# Mutating a minibinder against a Pseudomonas phage tail assembly protein

The starting design is a 68-residue minibinder that sits against a phage tail assembly protein from Pseudomonas, using its first and third helices.

Target: MPPHALTFPVVLDGGEKLHEIPLRPISVAEHRAALAKAGKDDDAQFEALVEVATGLPPSVLEQLKQPDYVSLVERIYNYIKMPPSFFTGVAPESPDDFALLVPIRAFVDGVPKIVDRLQIEVPAMKVSKMMRKLKTANDRADFVTAHCVGLSVPDVQSLSLPDWSHLQERLNDFLNKPGAFFQSATST

Starting design: MLSLKDKNGNPIYKLKDDVSSDNEAYARYIIRKLSGLFDADDIDDDDIRKKLSDEQFKYFKRIFIKVR

Co-folded model of the target and the binder:
């Protein structure tokens, strides 16, 4: 993850200048925890996400010049919704078999591993039917994602939001698009 | 509920019901980004497309519905 370069460096305690801010992708679980802590206030939500994504204390973040804070917030929200190809400039070799931007620790067949690649299985209608019985959009997304990549719910919640966004995009198509949608790219 | 409103405060687009946490958070950011459109008499997809990247517009269309 490239750091966020400052146009207007910040002078810290002791006279040191901060020229850039570290950034990291946030996991699904980290994002949900930050939102729960912040509640529904817009400024509190933005501040909580900035704190989690940078690892910097509020006392440093409050010293950022406003134009650099605006840019930082935009970059953080891109990490929430933009897929990995937005950041790498490289499309995956397949939308259904792809390398993770951020590898995760997960259990595969009961064995803990570093997982750096996922394969998506197309959900059967019965999976969509089961998913619709769940009360919240988060629960439905967790269920269908875990099922289609063969991981537990806690393990898919450890995915970075860019990797999660790729999965949500592809699974949304599988759940809602007709079969012909998936054929047209290959038939000419 | 999150919405894009005309100059009289009447909604034109609103966030779909029961969206995931990441979609709701992104909707809050998109609403802030589109703030200049709140004073218009009417807003359509072409007006919104001009303010967003292609990828942002795709996500906007997925999570918001036009209510008039």
């Amino acid at each position: 993850m490239p750091p966020h370069a400052l146009t207007f460096p910040v002078v810290l305690d002791g006279g040191e200048k901060l020229h850039e801010i570290p950034l990291r992708p946030i996991s699904v679980a980290e994002h949900r925890a930050a939102l729960a802590k912040a509640g529904k206030d817009d400024d509190a939500q933005f501040e909580a996400l900035v704190e989690v994504a940078t690892g910097l204390p509020p006392s440093v973040l409050e010293q950022l010049k406003q134009p650099d804070y605006v840019s930082l917030v935009e970059r953080i929200y891109n990490y929430i919704k933009m897929p990995p190809s937005f950041f790498t400039g490289v499309a995956p070799e397949s939308p259904d078999d792809f390398a993770l931007l951020v590898p995760i620790r997960a259990f595969v067949d009961g064995v803990p591993k570093i997982v750096d690649r996922l394969q998506i299985e197309v959900p059967a209608m019965k999976v969509s039917k089961m998913m619709r019985k769940l009360k919240t959009a988060n629960d439905r997304a967790d269920f269908v994602t875990a099922h289609c990549v063969g991981l537990s719910v806690p393990d898919v919640q450890s995915l970075s939001l860019p990797d999660w966004s790729h999965l949500q995009e592809r699974l949304n198509d599988f759940l809602n698009k007709p079969g012909a949608f998936f054929q047209s790219a290959t038939s000419t | 509920m999150l919405s894009l409103k005309d100059k009289n405060g009447n909604p034109i687009y609103k966030l779909k019901d029961d969206v995931s946490s990441d979609n709701e958070a992104y909707a809050r950011y998109i609403i802030r980004k589109l703030s200049g459109l709140f004073d218009a008499d009417d807003i359509d997809d072409d007006d919104i497309r001009k303010k967003l990247s292609d990828e942002q517009f795709k996500y906007f269309k997925r999570i918001f519905i036009k209510v008039r």

From helix 1, binder Y26 and Y29 lie against target Y77, while binder D22, R28 and K33 form salt bridges with target K81, D42 and E74, respectively. From helix 3, binder Y59 rests on target K81 and M82, and binder K58 pairs with target E169.

All structures and binding effects here are model predictions, and experiments might show something different. Each candidate mutates the parent, the best design so far.

## Candidate 1: A25S

Computed against the parent, A25S is positive for binding. The helix 1 alanine only grazes target Q45 and Y77, whereas serine hydrogen-bonds to target H31. Binder R28 also gains contact with target Q45. The hydroxyl probably helps by adding a polar partner with little bulk. A25S is carried forward.

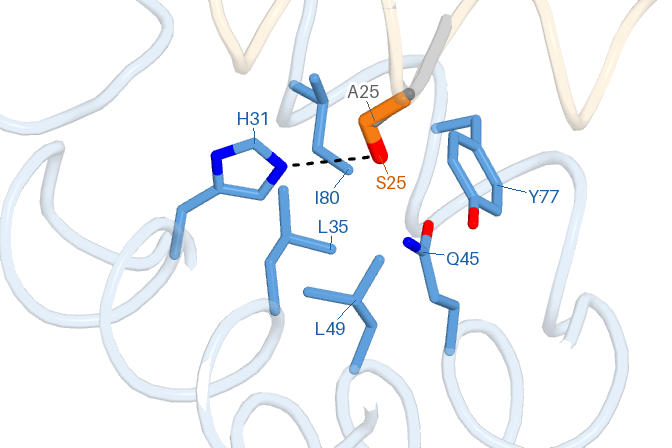
A25S near target H31, Q45 and Y77, with the old side chain gray, the new one orange and target residues blue. Dashes in these pictures mark polar contacts in a single prediction; a bond that most other predictions lack is treated as absent in the text.

## Candidate 2: Y29K and Y59K

On this prediction, Y29K with Y59K would make binding much weaker. In the parent, binder Y29 covers target V73, E74 and Y77, and binder Y59 meets target K81 and M82. The variant cannot be placed reliably. Charges may suit these partly nonpolar surfaces poorly, but neither mutation is isolated.

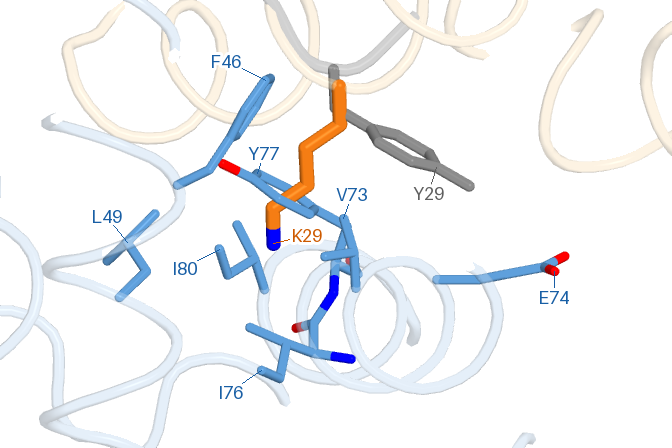
Y29K laid onto the parent's pose, near target V73, E74 and Y77.

## Candidate 3: R68Q

After R68Q, the binder is expected to hold the target about as tightly as the parent does. Neither side chain at the binder's C-terminus keeps contact with the target, so the parent stays.

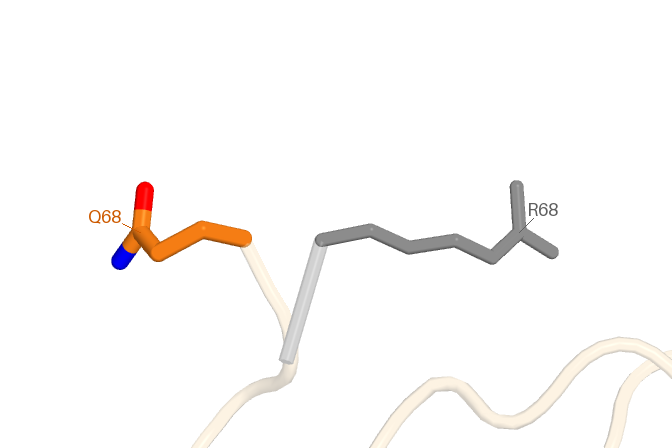
R68Q, with no target residue close enough to draw.

## Candidate 4: R32L

The computed effect of R32L is negative for binding. On binder helix 1, the arginine forms a salt bridge with target D43 and leans on target F46. Leucine, shorter and uncharged, keeps neither contact, which likely explains the loss.

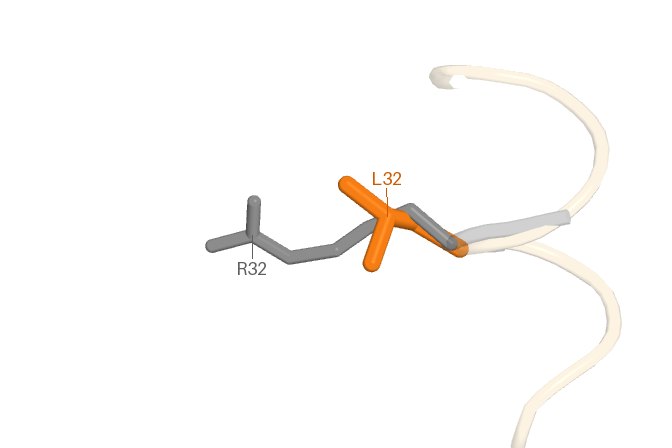
R32L with the old binder laid onto the new pose and no target residue in drawing range.

## Candidate 5: S25Y

S25Y is predicted to make binding much weaker. Tyrosine trades the hydrogen bond to target H31 for contacts with target L35, D42 and Q45. Meanwhile, binder D18 and S21 lose hydrogen bonds to target A137 and N138, suggesting that the large ring disturbs how helix 1 sits.

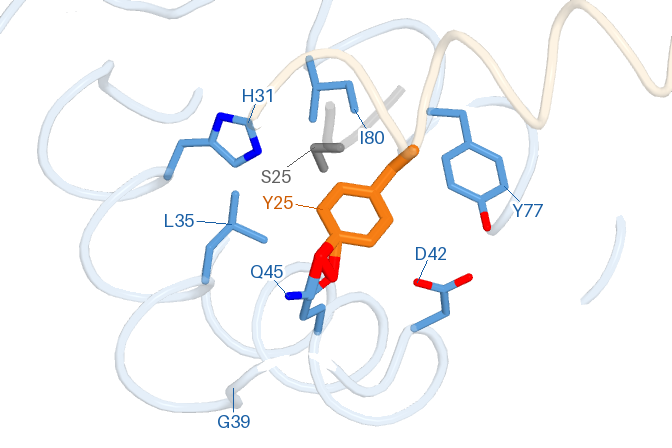
S25Y among target H31, L35, D42 and Q45.

## Candidate 6: Y29E

After Y29E, the modelled binder holds on far more loosely than the parent. The ring's contacts with target V73, E74 and Y77 give way to an uncertain pose. A carboxylate here would plausibly be repelled by target E74 and costly to bury.

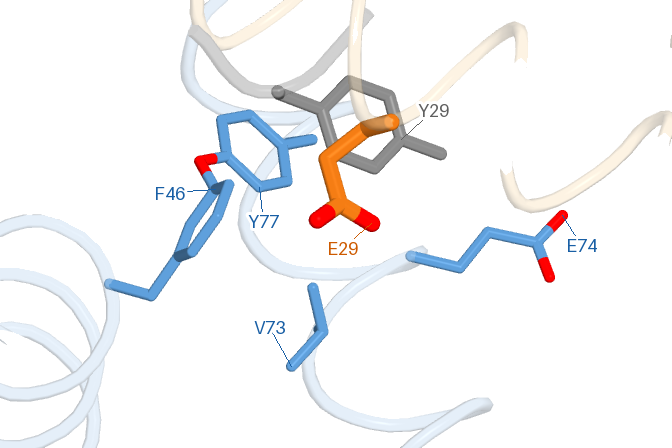
Y29E beside target F46, V73, E74 and Y77.

## Candidate 7: S25I

Computed against the parent, S25I is negative for binding. Isoleucine touches target Q45, F46 and Y77 but cannot hydrogen-bond to target H31. The pose shifts, and the hydrogen bonds to target A137 and N138 disappear again. Added packing apparently does not compensate.

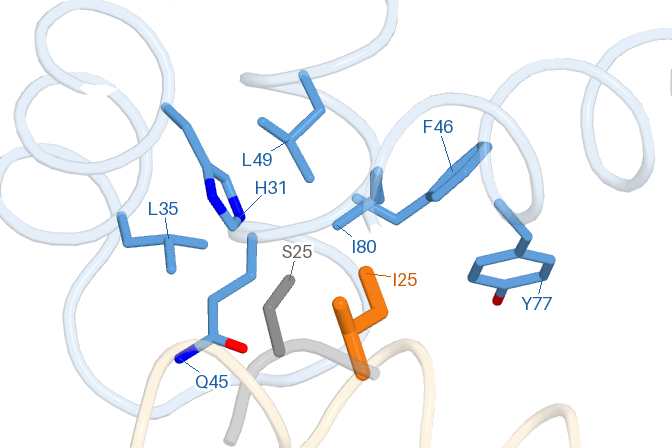
S25I near target H31, Q45, F46 and Y77.

## Candidate 8: Y26L

On this prediction, Y26L would weaken binding greatly. The helix 1 tyrosine spans target Y77 and K81, while leucine reaches only K81. Contact between the two aromatic rings appears important.

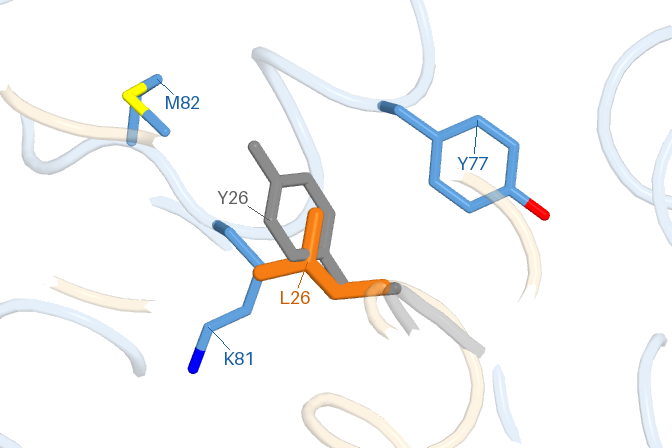
Y26L beside target Y77, K81 and M82.

## Candidate 9: I12P and D54K

With I12P and D54K, the predicted hold is looser than the parent's. Neither binder position, in strand 2 and helix 3 respectively, has lasting target contact before or after. Proline can disrupt a strand, but the contacts do not explain this result or single out either mutation.

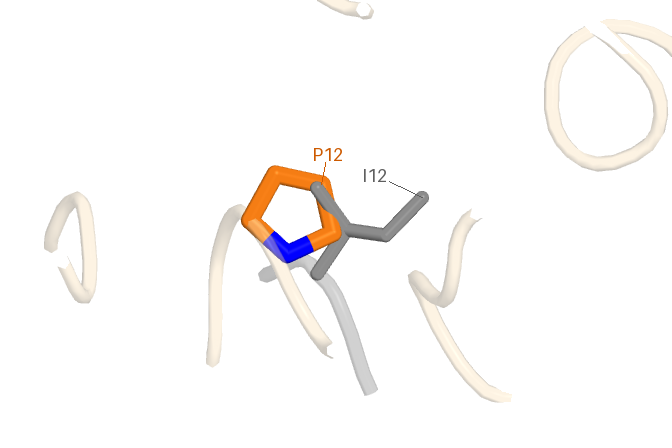
I12P, with no target residue near enough to show.

## Candidate 10: S25K and K58Y

Together, S25K and K58Y compute as strongly negative for binding. They remove the serine that bonds to target H31 and the helix 3 lysine that pairs with target E169, and no dependable pose emerges. Lysine may crowd position 25, though either mutation could be responsible.

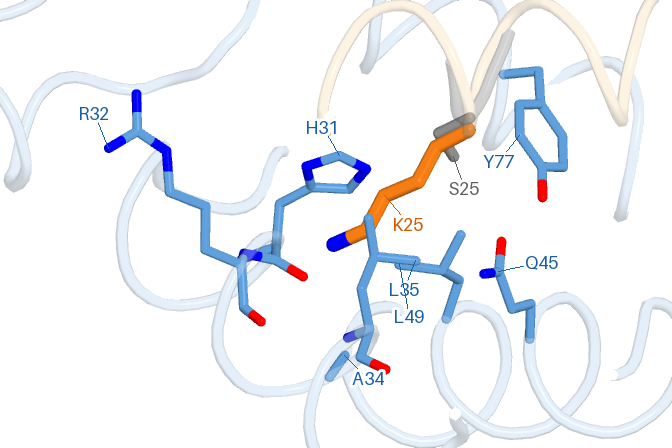
S25K laid onto the parent's pose, near target H31, L35 and Q45.

## Candidate 11: D22E

On this prediction, D22E would leave binding about the same. The helix 1 aspartate forms a salt bridge with target K81. The longer glutamate instead lies along that lysine and hydrogen-bonds to target W164, seemingly an even trade. The parent stays.

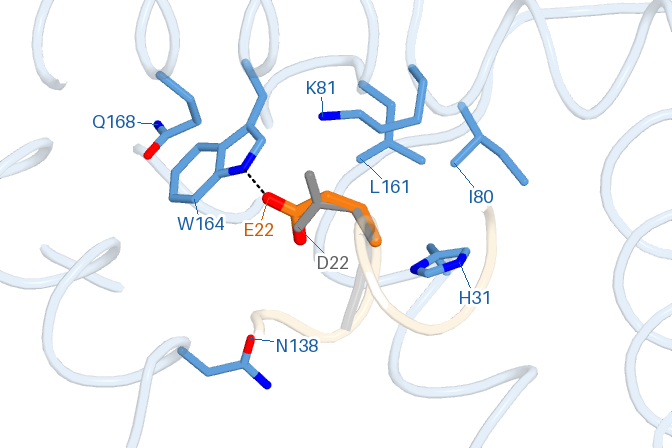
D22E near target K81 and W164.

## Candidate 12: Y29A

After Y29A, the binder is expected to hold about as tightly as the parent. Alanine keeps contact with target Y77 but loses V73 and E74, while binder Y59 gains a hydrogen bond to target E169. The ring thus looks dispensable, suggesting that Y29E suffers from its charge. The parent stays.

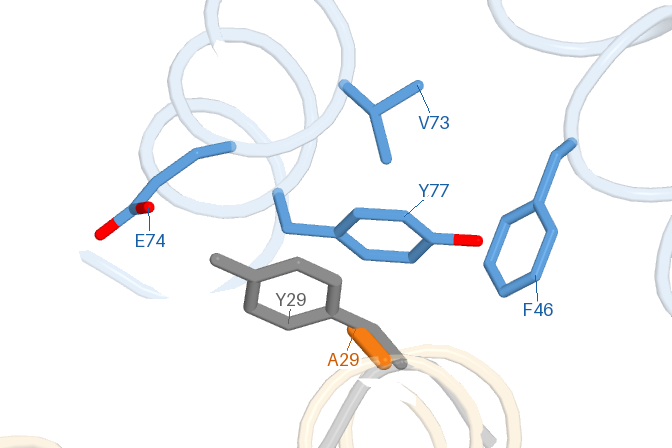
Y29A facing target V73, E74 and Y77.

## Candidate 13: S25D and Q56L

The computed effect of S25D with Q56L is strongly negative for binding. In the parent, binder S25 bonds to target H31, and binder Q56 on helix 3 only brushes target E74. The variant's placement is uncertain. Burying an aspartate could be costly, but its effect cannot be separated from the leucine's.

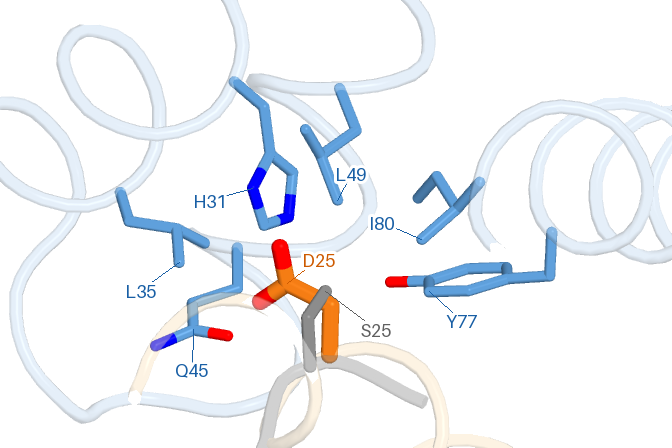
S25D laid onto the parent's pose, near target H31, Q45 and Y77.

## Candidate 14: N23W

N23W is predicted to make binding stronger. On helix 1, asparagine's hydrogen bond to target K81 gives way to tryptophan resting against that lysine. Binder S25 gains contacts with target L35 and Q45, although binder K58 loses its salt bridge to target E169. The broad ring may suit lysine's hydrocarbon stem. N23W is carried forward.

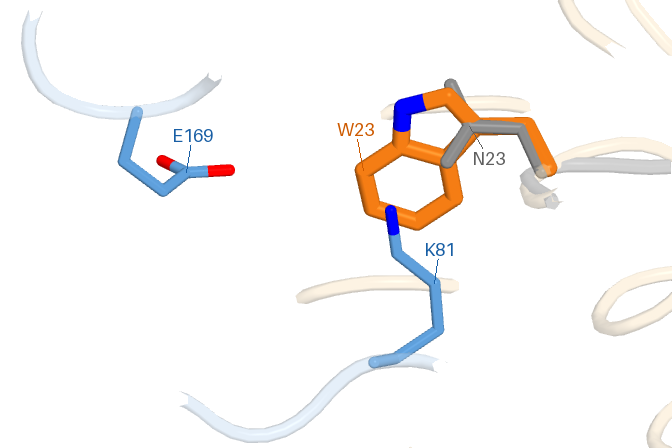
N23W near target K81 and E169.

## Candidate 15: W23D and Y59V

After W23D and Y59V, the modelled binder holds more tightly than the parent. Aspartate replaces ring packing with a salt bridge to target K81. Valine keeps contact with target K81 and M82 but lacks the tyrosine's hydrogen bond to the K81 backbone. Nearby, binder E55 meets target F86 and binder Q56 bonds to target N78. Charge pairing or a better fit of helix 3 could explain the gain, so neither mutation gets sole credit. Both are carried forward.

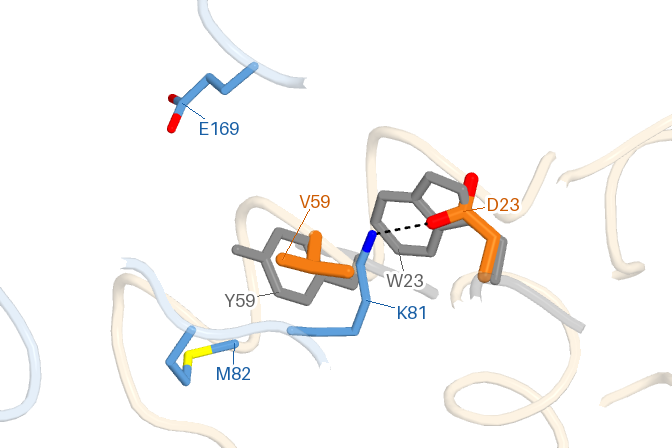
W23D and Y59V near target K81, M82 and E169.

## Candidate 16: R32Y

Computed against the parent, R32Y is negative for binding. Tyrosine keeps the contact with target F46 but loses the salt bridge to target D43, and binder V59 comes away from target K81 and M82. Together with R32L, this suggests that the positive charge matters.

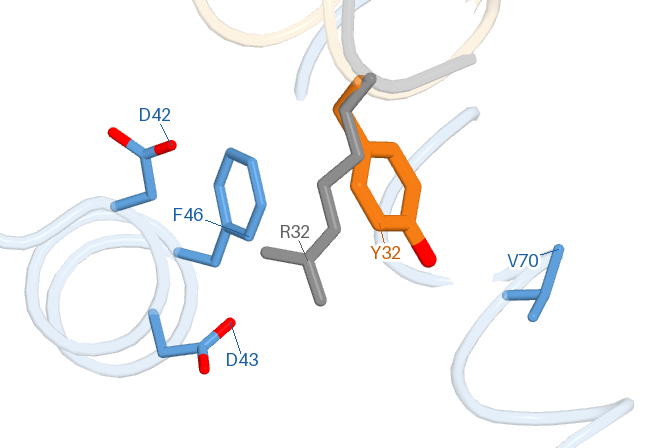
R32Y near target D42, D43 and F46.

## Candidate 17: D18Y and D22Y

On this prediction, D18Y with D22Y would make binding much weaker. Binder D18, in a loop, pairs with target R140, and binder D22 with target K81. With both replaced, the binder has no well-defined placement. Lost charge pairing and added bulk are plausible causes, and either position could be responsible.

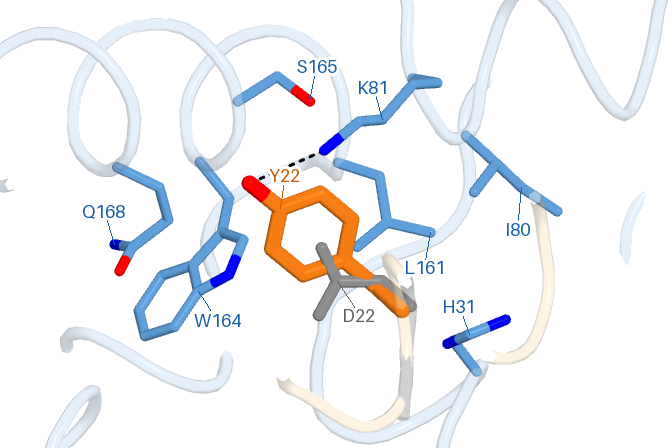
D22Y near target H31, K81 and W164.

## Candidate 18: L37K

After L37K, the predicted hold is about as tight as the parent's. Neither leucine nor lysine in this binder loop makes lasting target contact, and the parent stays.

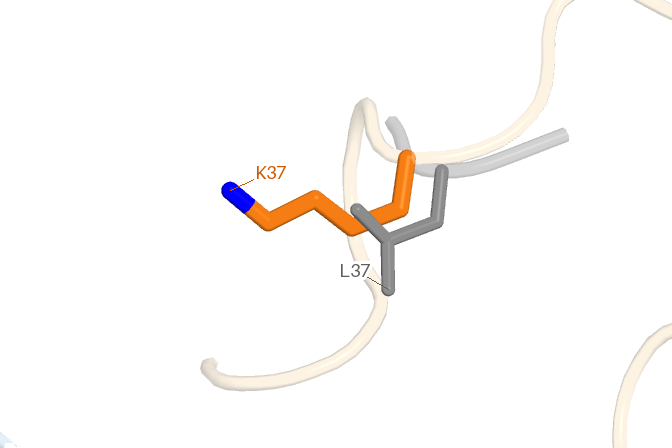
L37K, with no target residue close enough to draw.

## The final design

The best design is candidate 15, carrying N23D, A25S and Y59V relative to the start. Its predicted binding is much stronger than the starting design's, and its interface is modelled with confidence.

Final design: MLSLKDKNGNPIYKLKDDVSSDDESYARYIIRKLSGLFDADDIDDDDIRKKLSDEQFKVFKRIFIKVR

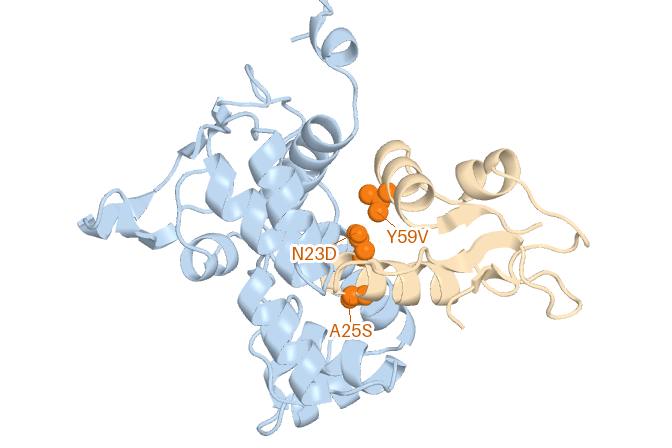
The final complex, with the target pale blue, the binder pale orange and side chains that differ from the start as orange spheres.

## What this target wants

The predictions favor an interface carried by binder helix 1. They prefer an aromatic ring at position 26 against target Y77 and K81, a small hydroxyl at 25 for target H31, and arginine at 32 for target D43 and F46. Position 29 accepts tyrosine or alanine.

Around these, the favored design matches the target's charges. Binder D22 and D23 pair with target K81, and D18 with target R140, while binder R28, K33 and K58 meet target D42, E74 and E169, respectively. Not all of these pairs are tested individually, and there is some latitude: glutamate serves at 22, and tryptophan improves on asparagine at 23. On helix 3, valine at 59 covers target K81 and M82, though it is tested only alongside D23.

The predictions disfavor bulky residues at 25, leucine at 26, negative charge at 29, uncharged replacements at 32, and swapping both acids at 18 and 22 for tyrosines.